An exposed β-strand poses a double problem for a binder: its backbone amides and carbonyls need precisely placed hydrogen-bond partners, while the nonpolar side chains around them need covering. This site, on an IS110 family transposase from Streptomyces (possibly a single domain of it), offers such a strand beside a helix bearing aromatic and acidic residues.

Target sequence: MDVLHERCAGVDISKKDAKVCVRTPTAKRRGSFTTETTTWGSTTNQVLALRDHLLAAEVTLVVIEATSDYWKPFYYLLSEDLAVILVNARQV

Starting minibinder, 89 residues: GEEEEIEERLLELIKEIIKALKEGDDKKAEELIKKFVKLLQKLSKADAISVLAKFISVARKNGFKVSVAMMLSKDDGSISYSMSVKKLQ

This is the structural model for those sequences.
């Protein structure tokens, strides 16, 4: 099961958008990764486009990092089709 | 070492949780999830994410959706977990 997560994405949530970093293994060297960063809006059409982007990259794990409540559209739409972990760092 | 031993126990708990869910024994599954979370707290953030990703993947293959949140405390760096599992429709 350890190869299930070689293709993963980190989603860094801000008020206006999400920065998405897709990490995939390179064919040239075992244990090496290629990363690509893109920016996506929080509208439904944008989040669904992000979903399609991640599925096309064969991403098996999405980690959403947020310090606010702006994560919800990403979490609920993406988790329909992808494995998503929410990481929330909030201060009371 | 000890971290490999903890991860091995966590992987076994994943199997037991899925078995309990398939049998409709929700109380057993809840008890096992509590044990799972307790052991997760012994792992680093990175190792816990790796184990959680395996749980989500195995559960989905067996018809279950796992919802998980990691709550990071800025005061002392501790991690708390909120987890629920439901049947995919």

The binder lays its first strand along target Ile85 to Asn88, while its third helix rests against target His5, Leu61, Ala83 and Ile85. All structures and binding effects described here are computed predictions, and experiments might show otherwise. Each design is made from the current lead, initially the starting sequence, and every mutation is in the binder.

The first design, A69L+M71E, changes strand residues that lie against target Leu86 and Asn88, respectively. Predicted binding is essentially unchanged, and neither mutation is kept. Leu69 still meets Leu86, while Glu71 turns to target Arg90 without forming a salt bridge, so the pair may simply trade comparable contacts.

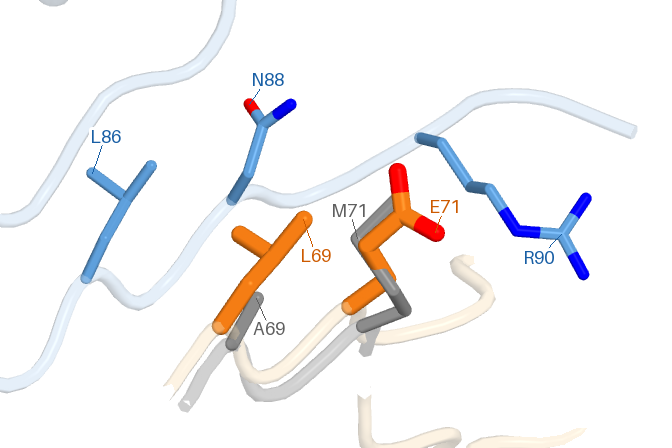
A69L+M71E near target Leu86, Asn88 and Arg90, with old side chains gray, new ones orange and target residues blue. In every panel, a dashed line is a polar contact in that particular model; the text counts only contacts that most of the models share.

In K45R+K74S, the first lysine forms a salt bridge from the third helix to target Glu65, and the second, in a loop, leans on target Ala89. The design is level by the score and is set aside. Arg45 preserves the bridge, as another long cation can, while Ser74 only grazes target Arg90 and Val92. The loop lysine's packing seems to matter little.

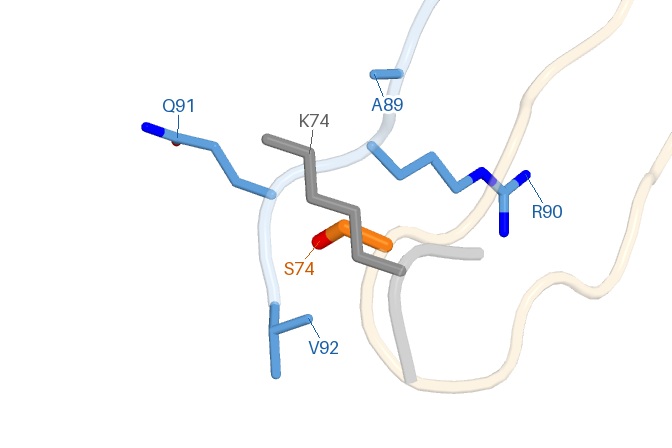
K74S beside target Ala89, Arg90, Gln91 and Val92.

K54H+V68R alters a helix residue that brushes target His5 and a strand residue that contacts target Ile85 and pairs with the Leu86 backbone. Predicted binding stays about the same, so the current lead stands. The binder docks differently, however, with His54 against target Phe33 and Arg68 lacking a steady partner. The tie therefore says little about whether arginine fits the original arrangement.

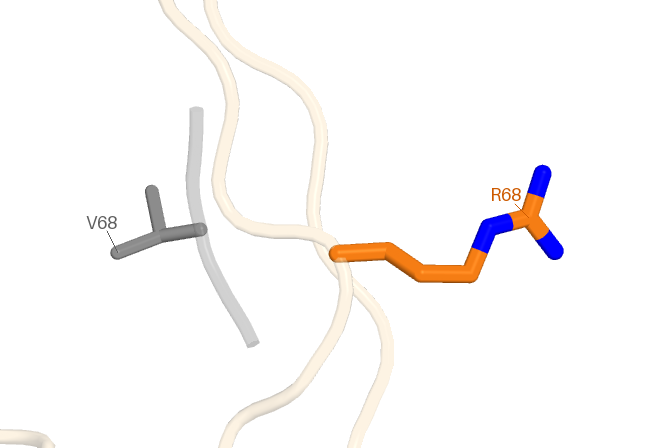
V68R, with the old binder laid onto the new pose.

L72M replaces a strand leucine that covers target Val87 and Ala89 and makes a backbone hydrogen bond to Asn88. The score shows no real difference, and leucine stays. Met72 retains the Val87 and Asn88 interactions, gives up Ala89 and adds a backbone bond to target Arg90. A flexible hydrophobe of similar size appears to be an even exchange.

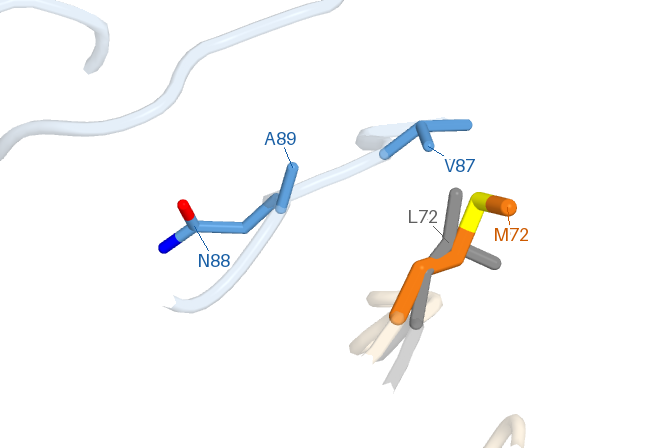
L72M alongside target Val87, Asn88 and Ala89.

Next comes M70F+M71N, in the middle of the binder strand. Met70 lies across target Ile85 and Val87 while its backbone pairs with Leu86 and Asn88, and Met71 touches Asn88. Together the mutations are predicted to weaken binding and are discarded. No reliable docked arrangement emerges. A rigid ring may fit less well than methionine, but the asparagine could also be responsible.

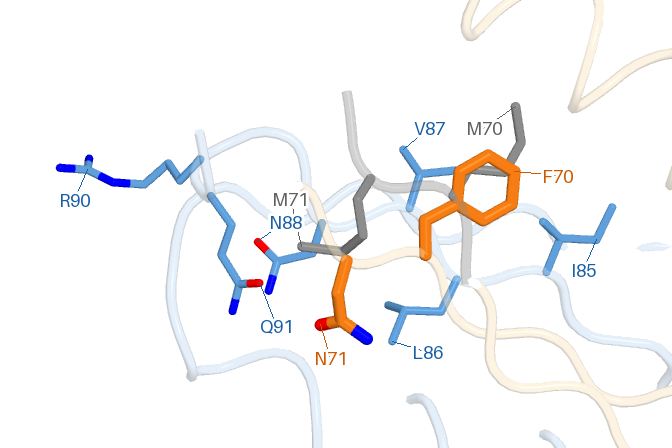
M70F+M71N with target Ile85 through Asn88, Arg90 and Gln91.

K45I puts a branched hydrocarbon in place of the helix lysine that pairs with target Glu65. This design is inferior by the score, so lysine remains. The binder can no longer be placed with confidence. Since arginine keeps both the bridge and the predicted binding, the loss of positive charge is a plausible cause.

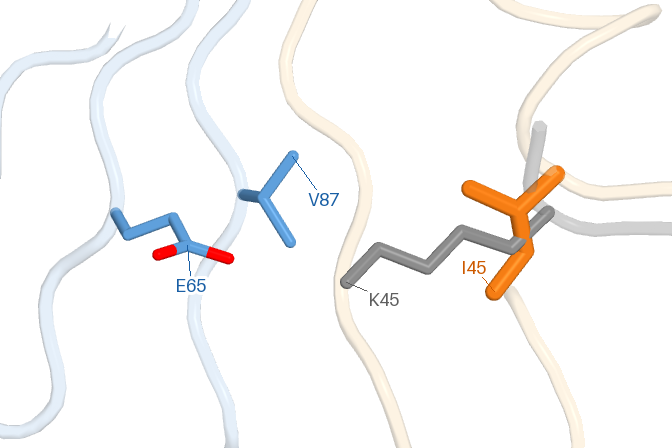
K45I near target Glu65 and Val87.

S67N changes a strand serine that only just reaches target Tyr75. The mutation is predicted to strengthen binding, and the design becomes the current lead. Asn67 hydrogen-bonds to Tyr75, although binder Met71 slips off target Asn88. The longer side chain, with an amide that can both donate and accept, probably spans a gap that serine cannot.

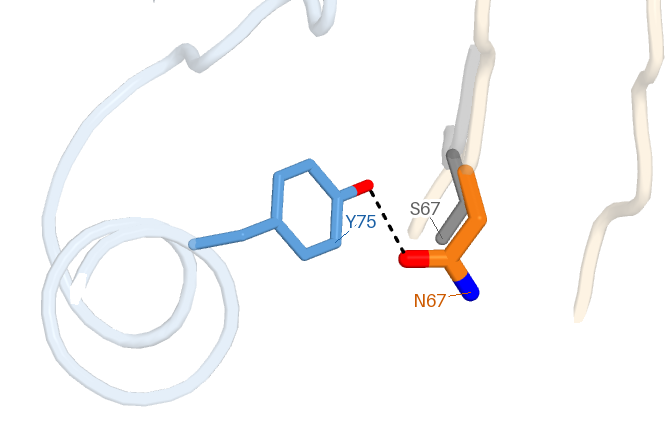
S67N next to target Tyr75.

V66W+S73W places tryptophans toward both ends of the binder strand, where Val66 skims target Tyr75 and Ser73 has no consistent partner. Binding is predicted to weaken greatly, and the pair is dropped. The resulting pose is too uncertain to read contacts from. Either bulky indole might obstruct strand pairing or disturb the binder's own fold.

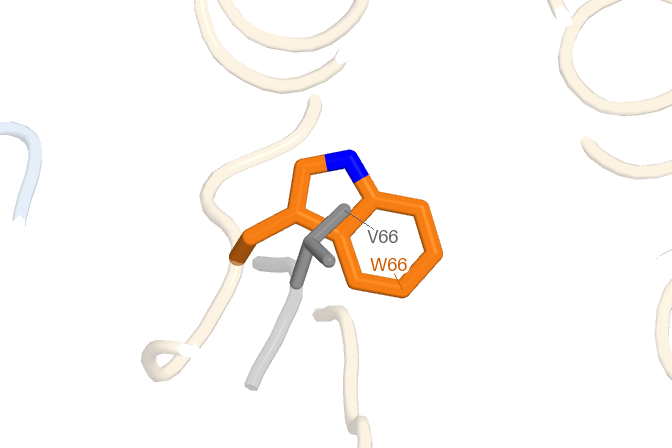
V66W on the binder strand.

N67Q+L72R lengthens the amide bonded to target Tyr75 and replaces the leucine that sits on target Val87 and pairs with Asn88. By the score it is inferior to the current lead, which stays. Both new residues make only glancing contacts, and binder Lys65 loses its hold on target Ser79. Glutamine may overshoot the hydrogen-bond geometry, and charged arginine may suit Val87 less well than leucine or methionine does.

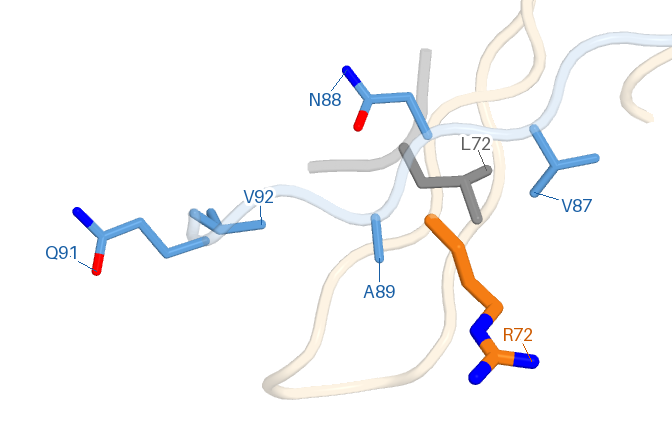
L72R among target Val87, Asn88, Ala89, Gln91 and Val92.

E7I+M70T combines a change in the first helix, at a glutamate with no stable target contact, with replacement of the methionine covering target Ile85 and Val87. It is predicted to weaken binding and is not retained. Thr70 hydrogen-bonds to the target backbone and touches Val87 but no longer reaches Ile85, and the bond from binder Asn67 to target Tyr75 disappears. The new polar contacts apparently fail to repay these losses, though an effect of Ile7 cannot be excluded.

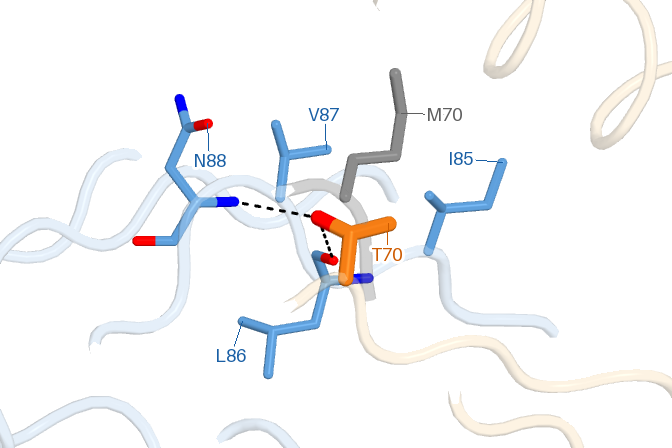
M70T against target Ile85, Leu86, Val87 and Asn88.

In K19R+R60G, Lys19 of the first helix has no lasting target contact, whereas Arg60 of the third hydrogen-bonds to the backbone of target Ser79, Glu80 and Leu82. The design is superior by the score and becomes the current lead, with S67N carried along. Neither new residue engages the target, but the pose shifts. The backbone of binder Ala53 now bonds to target His5, binder Ile56 meets that histidine, and binder Ser57 reaches target Leu4, while some contacts with target Leu61 and Ser79 go. Removing the long arginine may let the helix settle toward the target's N-terminus, although the mutations are not tested separately.

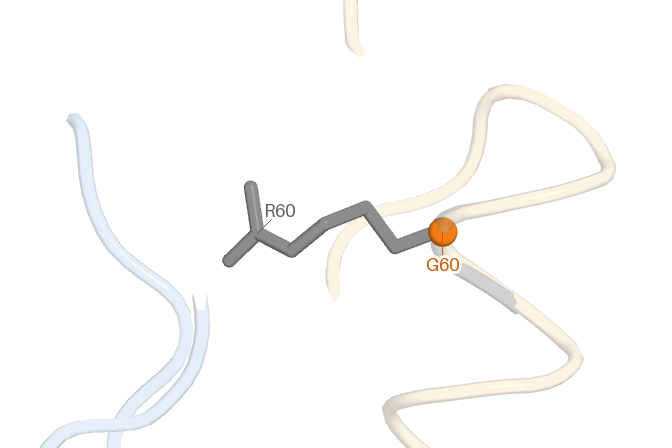
R60G, with the old binder superimposed on the new pose.

M70W, on its own, exchanges the methionine over target Ile85 and Val87 for the largest side chain. Predicted binding weakens sharply, and methionine stays. Trp70 keeps Val87 and the backbone pairing with Leu86 and Asn88, but loses Ile85, and binder Leu72 loses its backbone bond to Asn88. The indole seems too bulky or rigid to fit without loosening the adjoining stretch of strand.

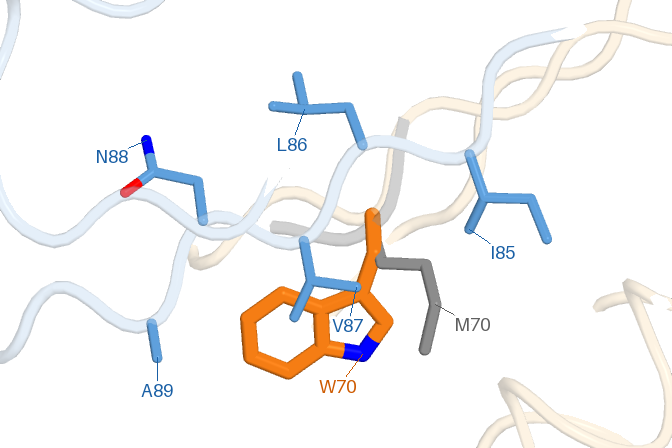
M70W along target Ile85 through Ala89.

K65M+V68P changes a strand lysine that bonds to the target Ser79 backbone and touches Leu82, plus the valine whose backbone now pairs with target Val84 and Leu86. The result is inferior by the score and is left behind. Met65 rests on target Asp81, Leu82 and Ala83 without the hydrogen bond, while Pro68 contacts Ile85 and keeps Leu86 but loses Val84. Proline has no backbone NH and methionine no side-chain donor, so either missing bond could account for the decline.

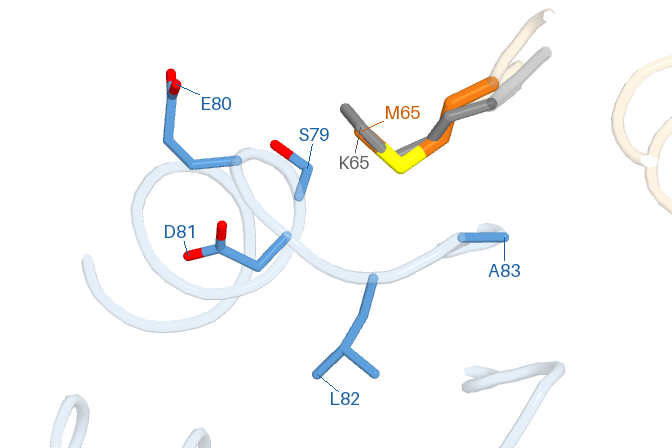
K65M facing target Ser79 through Ala83.

N67R+M70N replaces the asparagine, which now lies against target Ser79, and the methionine spanning target Ile85 and Val87. This design is far inferior by the score and is rejected. Arg67 gains a hydrogen bond to Ser79 and a salt bridge with target Glu80, and Asn70 bonds to the target backbone. Yet Asn70 leaves Ile85, and the binder helix loses packing against target Leu4 and His5. As with threonine at position 70, added polar bonds seem a poor substitute for lost packing, though Arg67 may share the blame.

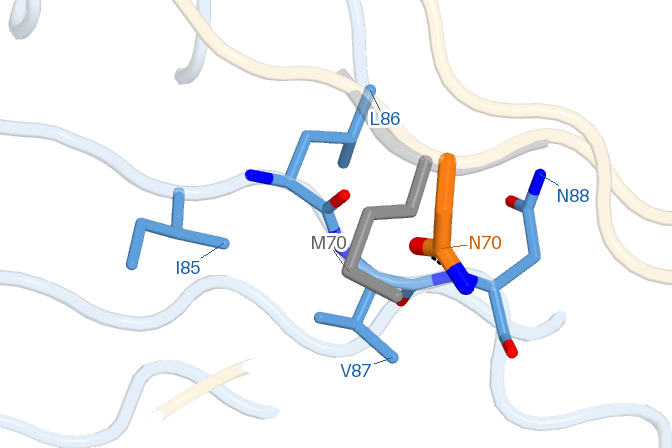
M70N opposite target Ile85, Leu86, Val87 and Asn88.

K54R+V68A alters the helix lysine now touching target Leu4 and trims the valine paired with target Val84 and Leu86. The combination is predicted to strengthen binding, and both mutations enter the current lead. Arg54 and Ala68 keep those same contacts, while binder Leu52 gains target Ile85 and binder Met71 gains Leu86. Alanine retains the NH that proline lacks, and its small size may let neighbouring residues close in, but arginine's share is unresolved.

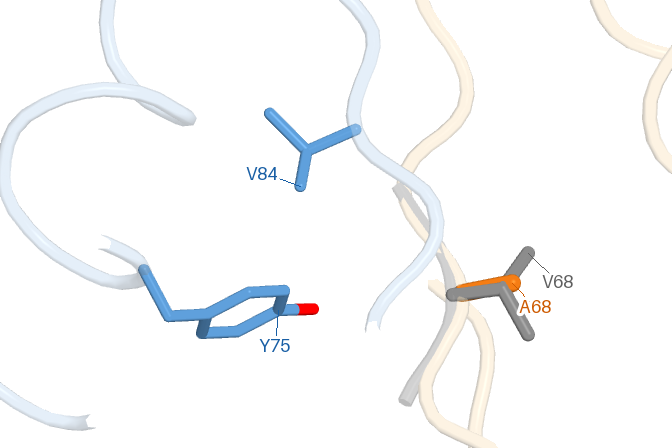
V68A near target Tyr75 and Val84.

A53K+A69I enlarges a helix alanine whose backbone bonds to target His5 and a strand alanine resting on target Leu86. It proves superior by the score and takes over as the current lead. Lys53 keeps the backbone bond and lays its side chain against target His5 and Leu61, while Ile69 reaches target Trp71 and Tyr75 as well as Leu86. Binder Ile49 and Met71 give up target Val87 and Leu86, respectively. Both new side chains probably bury more nonpolar surface. Leucine at position 69 brings no gain in its earlier pairing, so shape, the shifted pose or Lys53 may make the difference.

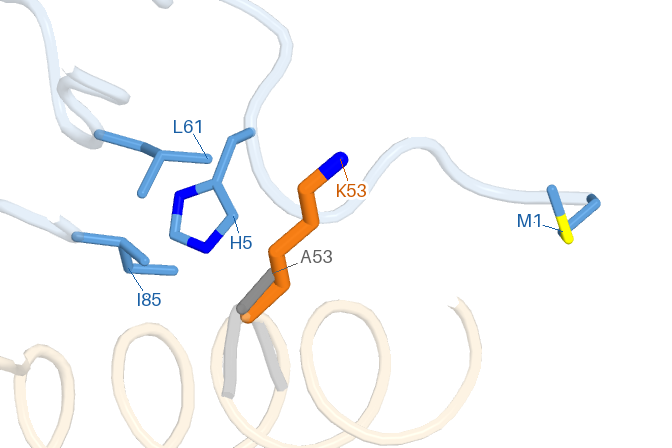
A53K with target Met1, His5, Leu61 and Ile85.

The best design overall carries K19R+A53K+K54R+R60G+S67N+V68A+A69I. It is far superior to the start by the score, and its interface is predicted with confidence.

Final sequence: GEEEEIEERLLELIKEIIRALKEGDDKKAEELIKKFVKLLQKLSKADAISVLKRFISVAGKNGFKVNAIMMLSKDDGSISYSMSVKKLQ

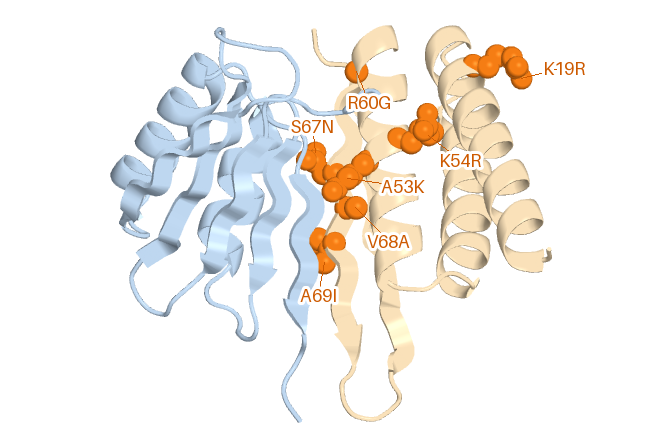
The whole final complex, with the target pale blue, the binder pale orange and side chains that differ from the start as orange spheres.

Against this target, the predictions favor a binder strand whose backbone at positions 68, 70 and 72 pairs with target Val84, Leu86 and Asn88. Along it they favor a small residue at 68, a branched hydrophobe at 69 facing target Trp71, Tyr75 and Leu86, flexible methionine at 70 over target Val87, and leucine or methionine at 72. Lysine at 65 and asparagine at 67 supply side-chain hydrogen bonds, ultimately to the target backbone at Ser79 and, for the asparagine, Val84.

On the binder helix, the preference is for aliphatic residues at 52 and 56 over target Ile85, long side chains at 53 and 54 against target Leu4, His5 and Leu61, and probably little bulk at 60. A cation at 45 is favored in the starting pose, although its salt bridge is absent from the final interface. The predictions argue most clearly against tryptophan at 70 and isoleucine at 45. With less certainty, because the mutations come in pairs, they also disfavor phenylalanine or short polar residues at 70, proline at 68, arginine at 72 and tryptophans at the strand's ends.